Designing a nanobody against a Pyrobaculum nucleotidyltransferase domain protein

The target, a nucleotidyltransferase domain protein from Pyrobaculum: MECREVVPGVLKLMECLKGRLGNFSALLTGSWARGESRGALSDVDVLIFAKPDPKAELCCWGLPYECDLIFVEPEKTRRLLEAGFIALLEGLWHGIWICRDEAASAVESAWRSFLAEHEVVRKGDYWVIRKRGRQPYNLAPG

The starting nanobody, numbered sequentially along its chain: QVQLVESGGGLVQAGGSLRLSCAASGSLIFVIKMGWYRQAPGKQRELVAAILMYGFILYADSVKGRFTLSRDNAKNTVYLQMNSLKPEDTAVYYCNVKQFGRYWGQGTQVTVSS

The predicted pose of the binder on its target:
């Protein structure tokens, strides 16, 4: 598992998570990933590609920032994208890998397949998505 | 796009109980976390209890065994039952929903007198 300090102090969070999850892939998302962070006022949002562990959220407690962990089982990536899981869409569009294990390649492959089958456009505060040959639909962030 | 309405705060003697309610309305899709934070004067806001994605419920160590979080899915409402209250529980309690963005209620004051 290869990790990078893409946000100050994030490797402390990853080390706590490694103790609970073993190897995993982690993708920074949210305002930090979009370059819109205002420092300490911004949450650190992380997609974790692993089986859910409810106690992993404890790794966010005691950090100098609010953080949220969003679990996605790697094999469900495509299904969740098609169901309109905006947090996953945002993460794959703007996200920056913090840690990579073998799940990251499978997730990226599912993402490329999704983009091959859909036209995806961000329009300000919402997304317009159309499966090729079908009518578009909108997903609003937040 | 999401509105949160809190109720149930107030003044109570130590050892007493309160029940907080948070009704969520608006576009609630793929909710990641829904629950309660609190902030005492001069302190950072801290998580108290939350229902996570997939239905797991998490409590801060300081409230385990005394507070119970529950949800009425039909009403998109979460409840925080607070028993055995201590003066240290005095804070403004905020309802929070995280889906893509984060939404906060206005806060409800809980004051526990000794």
């Amino acid at each position: 598992m290869e990790c990078r300090e893409v946000v100050p102090g994030v490797l402390k969070l990853m080390e706590c998570l490694k103790g609970r999850l073993g190897n995993f892939s982690a993708l920074l998302t949210g305002s930090w990933a979009r370059g819109e962070s205002r420092g300490a006022l911004s949450d650190v949002d992380v997609l974790i590609f692993a089986k859910p562990d409810p106690k992993a959220e404890l790794c966010c407690w005691g950090l100098p920032y609010e953080c949220d962990l969003i679990f996605v089982e790697p094999e469900k990536t495509r299904r969740l994208l098609e169901a309109g899981f905006i947090a996953l869409l945002e993460g794959l569009w703007h996200g920056i890998w913090i840690c990579r294990d073998e799940a990251a390649s499978a997730v990226e492959s599912a993402w490329r397949s999704f983009l091959a089958e859909h036209e995806v456009v961000r329009k300000g505060d919402y997304w317009v998505i159309r499966k090729r040959g079908r009518q578009p639909y909108n997903l609003a962030p937040g | 796009q999401v509105q949160l309405v809190e109720s149930g705060g107030g003044l109570v003697q130590a050892g007493g109980s309160l029940r907080l309610s948070c009704a969520a309305s608006g576009s609630l899709i793929f909710v990641i976390k829904m629950g309660w934070y609190r902030q005492a004067p001069g302190k950072q806001r801290e998580l108290v209890a939350a229902i996570l994605m997939y239905g797991f419920i998490l409590y801060a160590d300081s409230v385990k065994g005394r507070f119970t979080l529950s949800r009425d899915n039909a009403k998109n409402t979460v409840y925080l039952q607070m028993n055995s209250l201590k003066p240290e529980d005095t804070a403004v309690y905020y309802c929070n929903v995280k889906q893509f963005g984060r939404y906060w209620g206005q806060g409800t004051q809980v004051t526990v007198s000794s």

All structures and binding effects here are computed, not measured.

The first trial makes two mutations, F56I/Y103L, in the starting design, our template. Binder F56, in CDR2, rests against target P54, while Y103, in CDR3, hydrogen-bonds to the backbone of target G142. Would this variant hurt the binder's grip?

Prediction: Yes, it would weaken binding greatly. No reliable pose emerges, so the new contacts are unknown. Two aromatic rings are lost together, and neither mutation can be singled out.

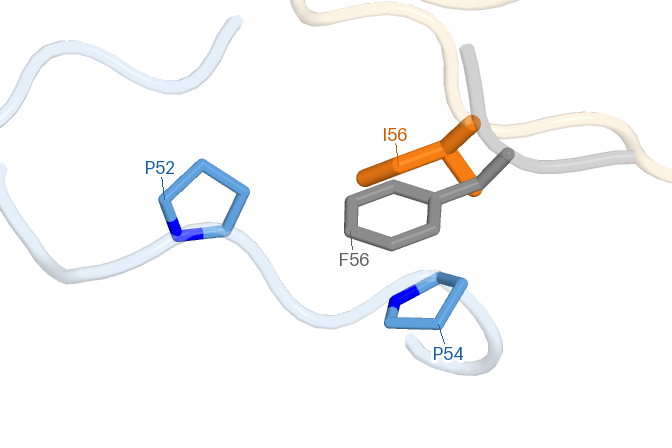
F56I near target P52 and P54, with the old side chain gray, the new one orange and target residues blue. These views use one predicted model apiece and draw its polar contacts as dashes; the text goes by what most predictions agree on, which may be fewer bonds.

The next trial is F56I/R102W. Besides the F56 contact with target P54, this alters R102 in CDR3, which forms salt bridges with target D43 and D68. Claim: the variant binds better than the template. Agree or disagree?

Prediction: Disagree; it binds far worse, with no dependable placement on the target. Tryptophan cannot supply arginine's positive charge, a plausible cost, though F56I may also contribute.

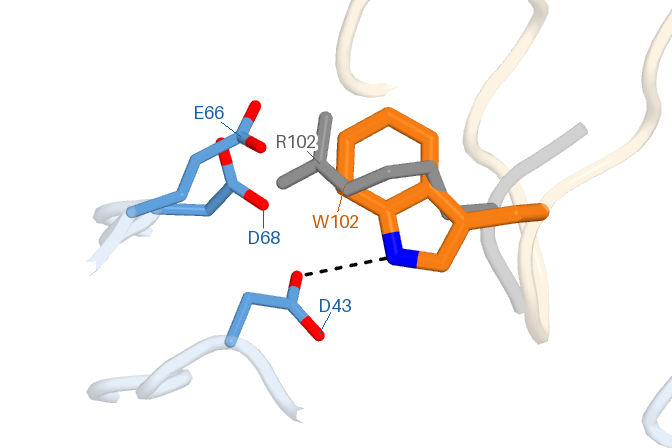
R102W beside target D43, E66 and D68.

In M53W/F56V, both mutations fall in CDR2, where M53 leans on target F85 and F56 on target P54. Were the binder to carry them, how would it fare?

Prediction: Likely worse than the template. Its pose is uncertain. Tryptophan might crowd the interface, or valine might cover the proline poorly, but the pair cannot be disentangled.

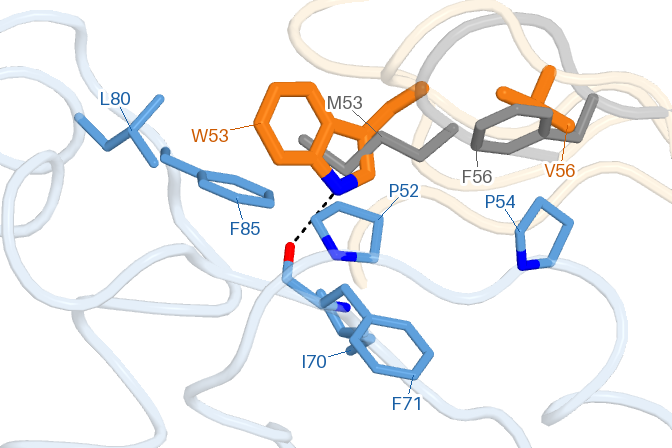
M53W/F56V among target P52, P54, I70, F71, L80 and F85.

Now take M53Q, which puts a polar amide in place of the methionine touching target F85. Would this loosen the binder's hold?

Prediction: No, binding should hold steady. Q53 gives up the F85 contact and hydrogen-bonds to the backbone of target F71, apparently an even trade. The template stays unchanged.

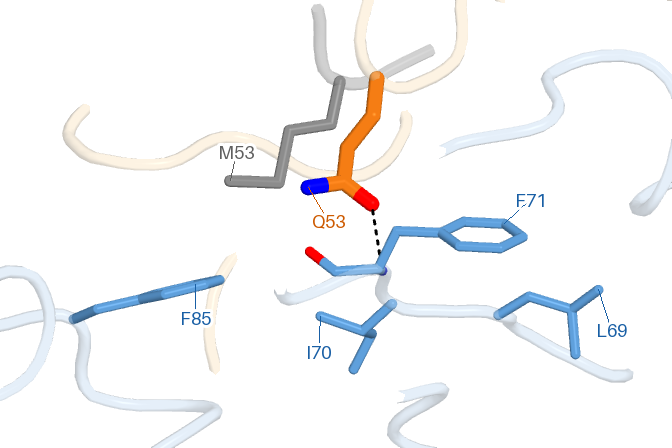
M53Q with target L69, I70, F71 and F85.

F56Y adds a hydroxyl to the binder ring that lies against target P54. Claim: this makes a better binder. Agree or disagree?

Prediction: Disagree; it is about equal, and is not kept. Y56 still sits on P54. Aromatic faces pack well against proline, and either ring seems to serve.

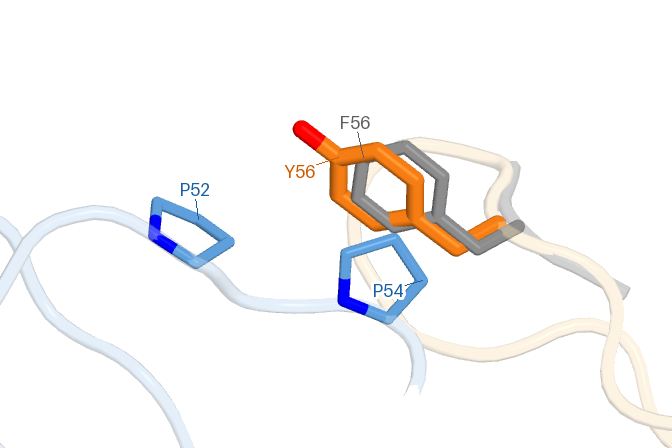
F56Y next to target P52 and P54.

I29W enlarges a CDR1 residue that has no lasting contact with the target. How would a binder carrying it compare with the template?

Prediction: Likely worse. The variant cannot be placed with confidence, and no lost contact at this position explains the result. The bulky ring may disturb the shape of the loop.

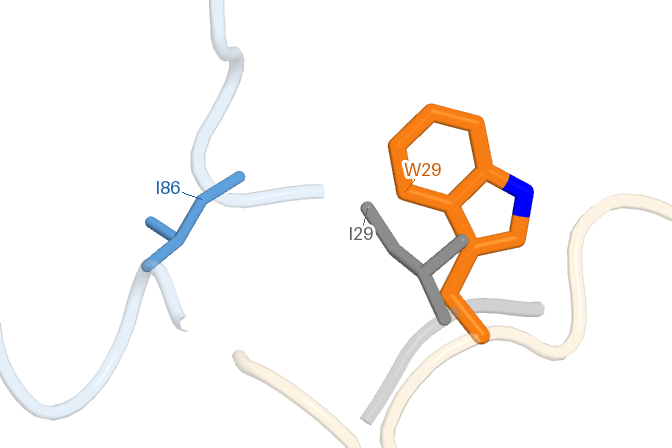
I29W near target I86.

Also in CDR1, binder I32 packs against I70 on a target strand. Would I32L, which only moves a branch of the side chain, hurt the grip?

Prediction: Yes, it would weaken binding. No trustworthy pose is found. Leucine is just as large and about as greasy, which suggests that isoleucine's particular shape matters.

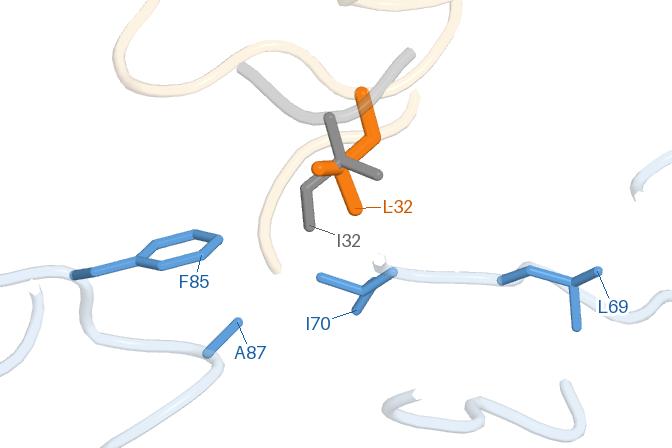
I32L with target L69, I70, F85 and A87.

I32P replaces that same partner of target I70 with proline. Claim: the variant outdoes the template. Agree or disagree?

Prediction: Disagree; it binds far worse and lacks a convincing pose. Proline has a shorter reach, restricts the backbone and has no amide hydrogen, so it may upset both packing and loop shape.

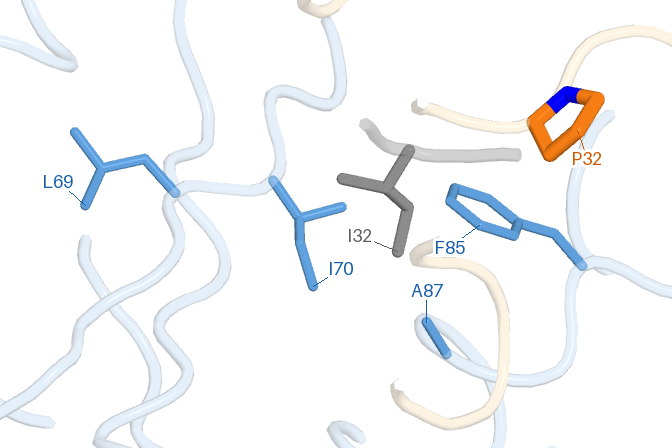
I32P, laid onto the earlier design's pose, with target L69, I70, F85 and A87.

The trial I32F/F100M changes the binder's contact with target I70 along with F100 in CDR3, which touches target I86, E90 and P141. Were the binder to carry both, how would it do?

Prediction: Likely worse than the template, with its position on the target unresolved. A poorly fitting F32 would be consistent with the other replacements of I32, but the share of F100M is unknown.

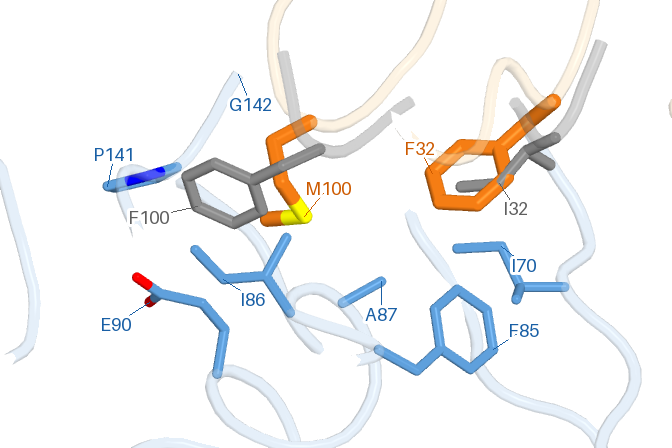
I32F/F100M among target I70, F85, I86, A87, E90, P141 and G142.

R102Y swaps the binder arginine that pairs with target D43 and D68 for tyrosine. Would that cost the binder its hold?

Prediction: Yes, it would weaken binding sharply, leaving no reliable pose. Here the mutation stands alone, so position 102 is responsible. Tyrosine can donate a hydrogen bond but cannot form salt bridges, and this acidic patch probably needs a positive charge, as R102W also hinted.

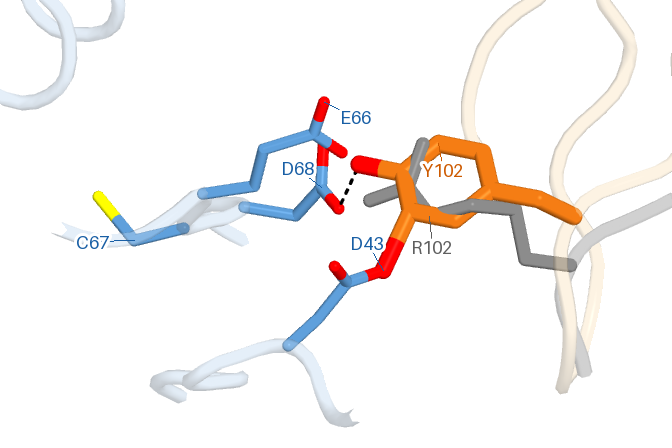
R102Y beside target D43, E66, C67 and D68.

Consider M53Q/F100A. In the template, M53 meets target F85, and the F100 ring meets target I86, E90 and P141. Claim: this pair improves on the template. Agree or disagree?

Prediction: Agree, it binds better, and it becomes the template. Q53 packs against target F71 and hydrogen-bonds to its backbone, while binder Y54 loses its own bond there. A100 still touches I86 and P141, but no longer E90. Binder G101 gains a backbone-to-backbone hydrogen bond with P141, and binder K33 a salt bridge with target E66. Since M53Q alone made little difference, the gain probably comes from F100A or from the combination. A smaller side chain may let CDR3 settle closer to the target.

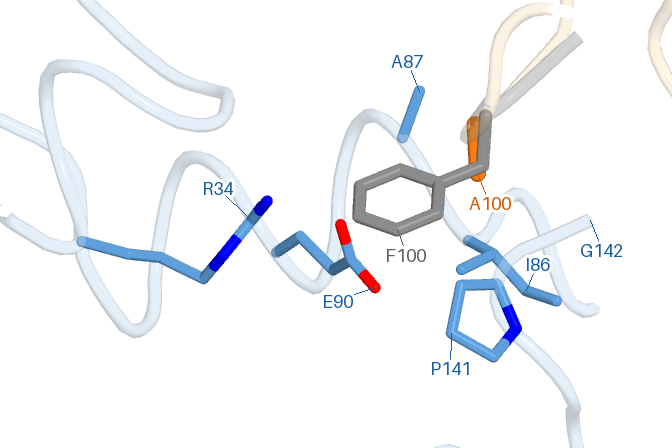
F100A with target R34, I86, A87, E90, P141 and G142.

On this new template comes S27Y/F56L. Binder S27, in CDR1, has no persistent target contact, and F56 lies on target P54. How would the variant fare?

Prediction: Likely worse than the template. Y27 only grazes target I86, N138, L139 and A140, while L56 touches P54 and K55. Binder F30 picks up target L80, and binder L58 loses target L58. Every variant with an aliphatic residue at 56 has fallen behind, suggesting that a ring suits the site, though each also carried a second mutation.

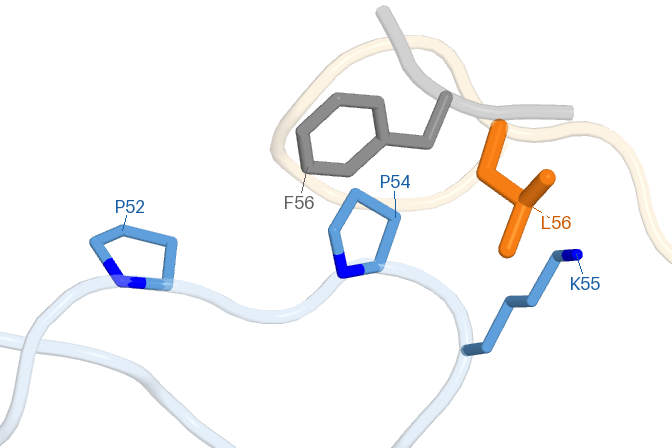
F56L next to target P52, P54 and K55.

F30H alters a CDR1 phenylalanine that spreads over target A83, G84 and F85. Would histidine hurt the binder's grip?

Prediction: Yes, it would weaken binding. Of those three, H30 keeps only F85. The salt bridge from binder K33 to target E66 and the bond from binder G101 to target P141 also disappear. A smaller, more polar ring probably covers this nonpolar patch less well.

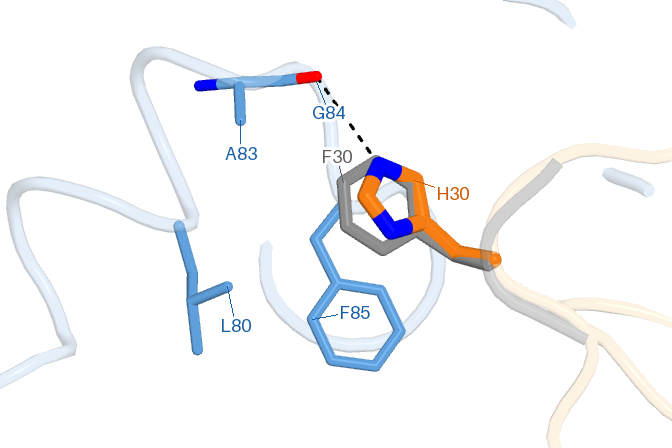
F30H with target L80, A83, G84 and F85.

F56Y is now tried alongside Q53 and A100, again changing the ring on target P54. Claim: in this setting it beats the template. Agree or disagree?

Prediction: Disagree; it is about equal, and the template keeps F56. Y56 contacts target P54 and K55, while binder K33 loses its salt bridge to target E66. As before, the hydroxyl seems tolerated without adding anything.

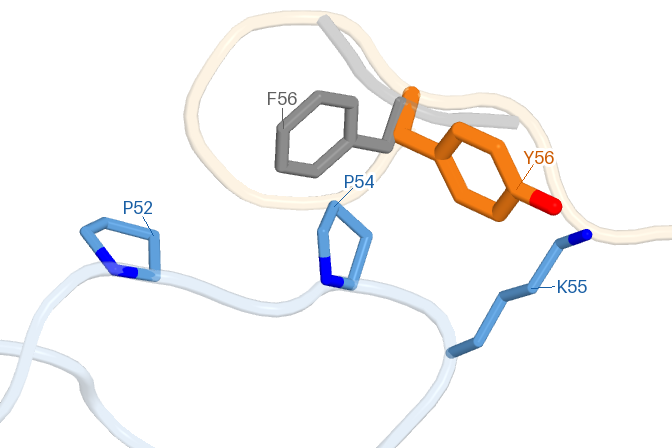
F56Y beside target P52, P54 and K55.

G55D puts an acidic side chain on a CDR2 glycine that makes no steady contact with the target. Were the binder to carry it, how would it fare?

Prediction: Likely better than the template, and the mutation is kept. D55 makes no steady contact either, so direct interactions do not explain the gain. Elsewhere, binder I32 reaches target F85 and binder F56 reaches target K55, while the bridge from binder K33 to target E66 is lost. Aspartate may favor a helpful loop shape, or feel a longer-range attraction to target K55.

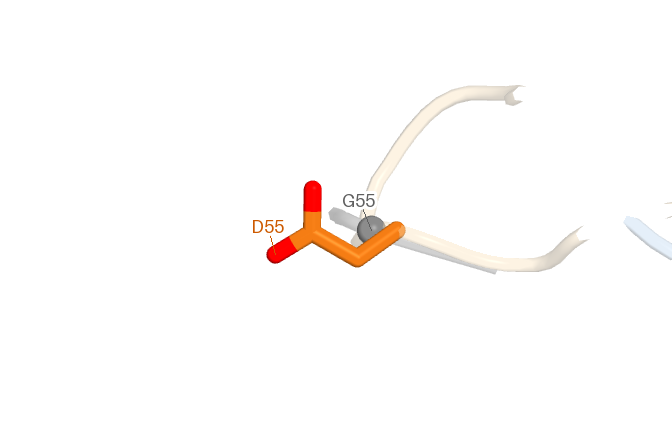
G55D, with no target residue close enough to be drawn.

The best design overall carries M53Q/G55D/F100A. It is predicted to bind far better than the starting nanobody, and its modelled interface is moderately confident.

Its sequence: QVQLVESGGGLVQAGGSLRLSCAASGSLIFVIKMGWYRQAPGKQRELVAAILQYDFILYADSVKGRFTLSRDNAKNTVYLQMNSLKPEDTAVYYCNVKQAGRYWGQGTQVTVSS

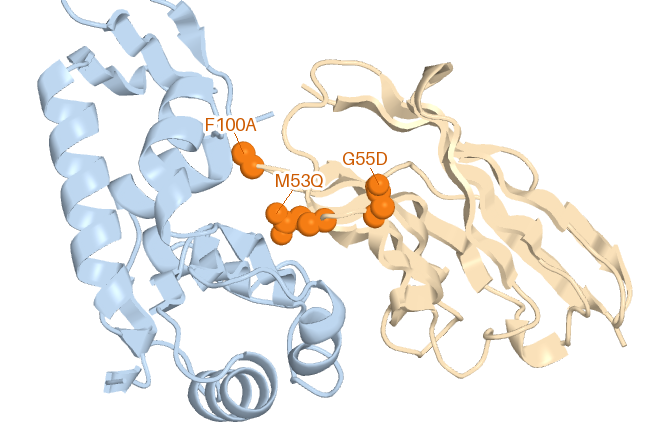
The final complex, with the target pale blue, the binder pale orange and the side chains that differ from the start as orange spheres.

For this target, the predictions favor positive charge facing the acidic residues. Binder R102 pairs with target D43 and D68, and aromatic replacements are best avoided. Binder K33 pairs with target E57 and D68, and binder K98 with target D45, although neither lysine was varied.

They also favor closely fitted nonpolar side chains: phenylalanine at binder position 30 over target A83, G84 and F85, isoleucine at 32 against target I70 and F85, and phenylalanine or tyrosine at 56 on target P54. Binder L47, L52, Y54 and L58, all untested, extend this packing from target P52 to W61. Avoid histidine at 30, leucine or proline at 32 and tryptophan at 29, and be wary of removing the ring at 56.

A small alanine at binder position 100 is favored in combination with glutamine at 53, which bonds to the backbone of target F71. Around that alanine, binder Q99, G101 and Y103 hydrogen-bond to the backbone of target P141 and G142. Aspartate is preferred over glycine at binder position 55, apparently for an indirect reason.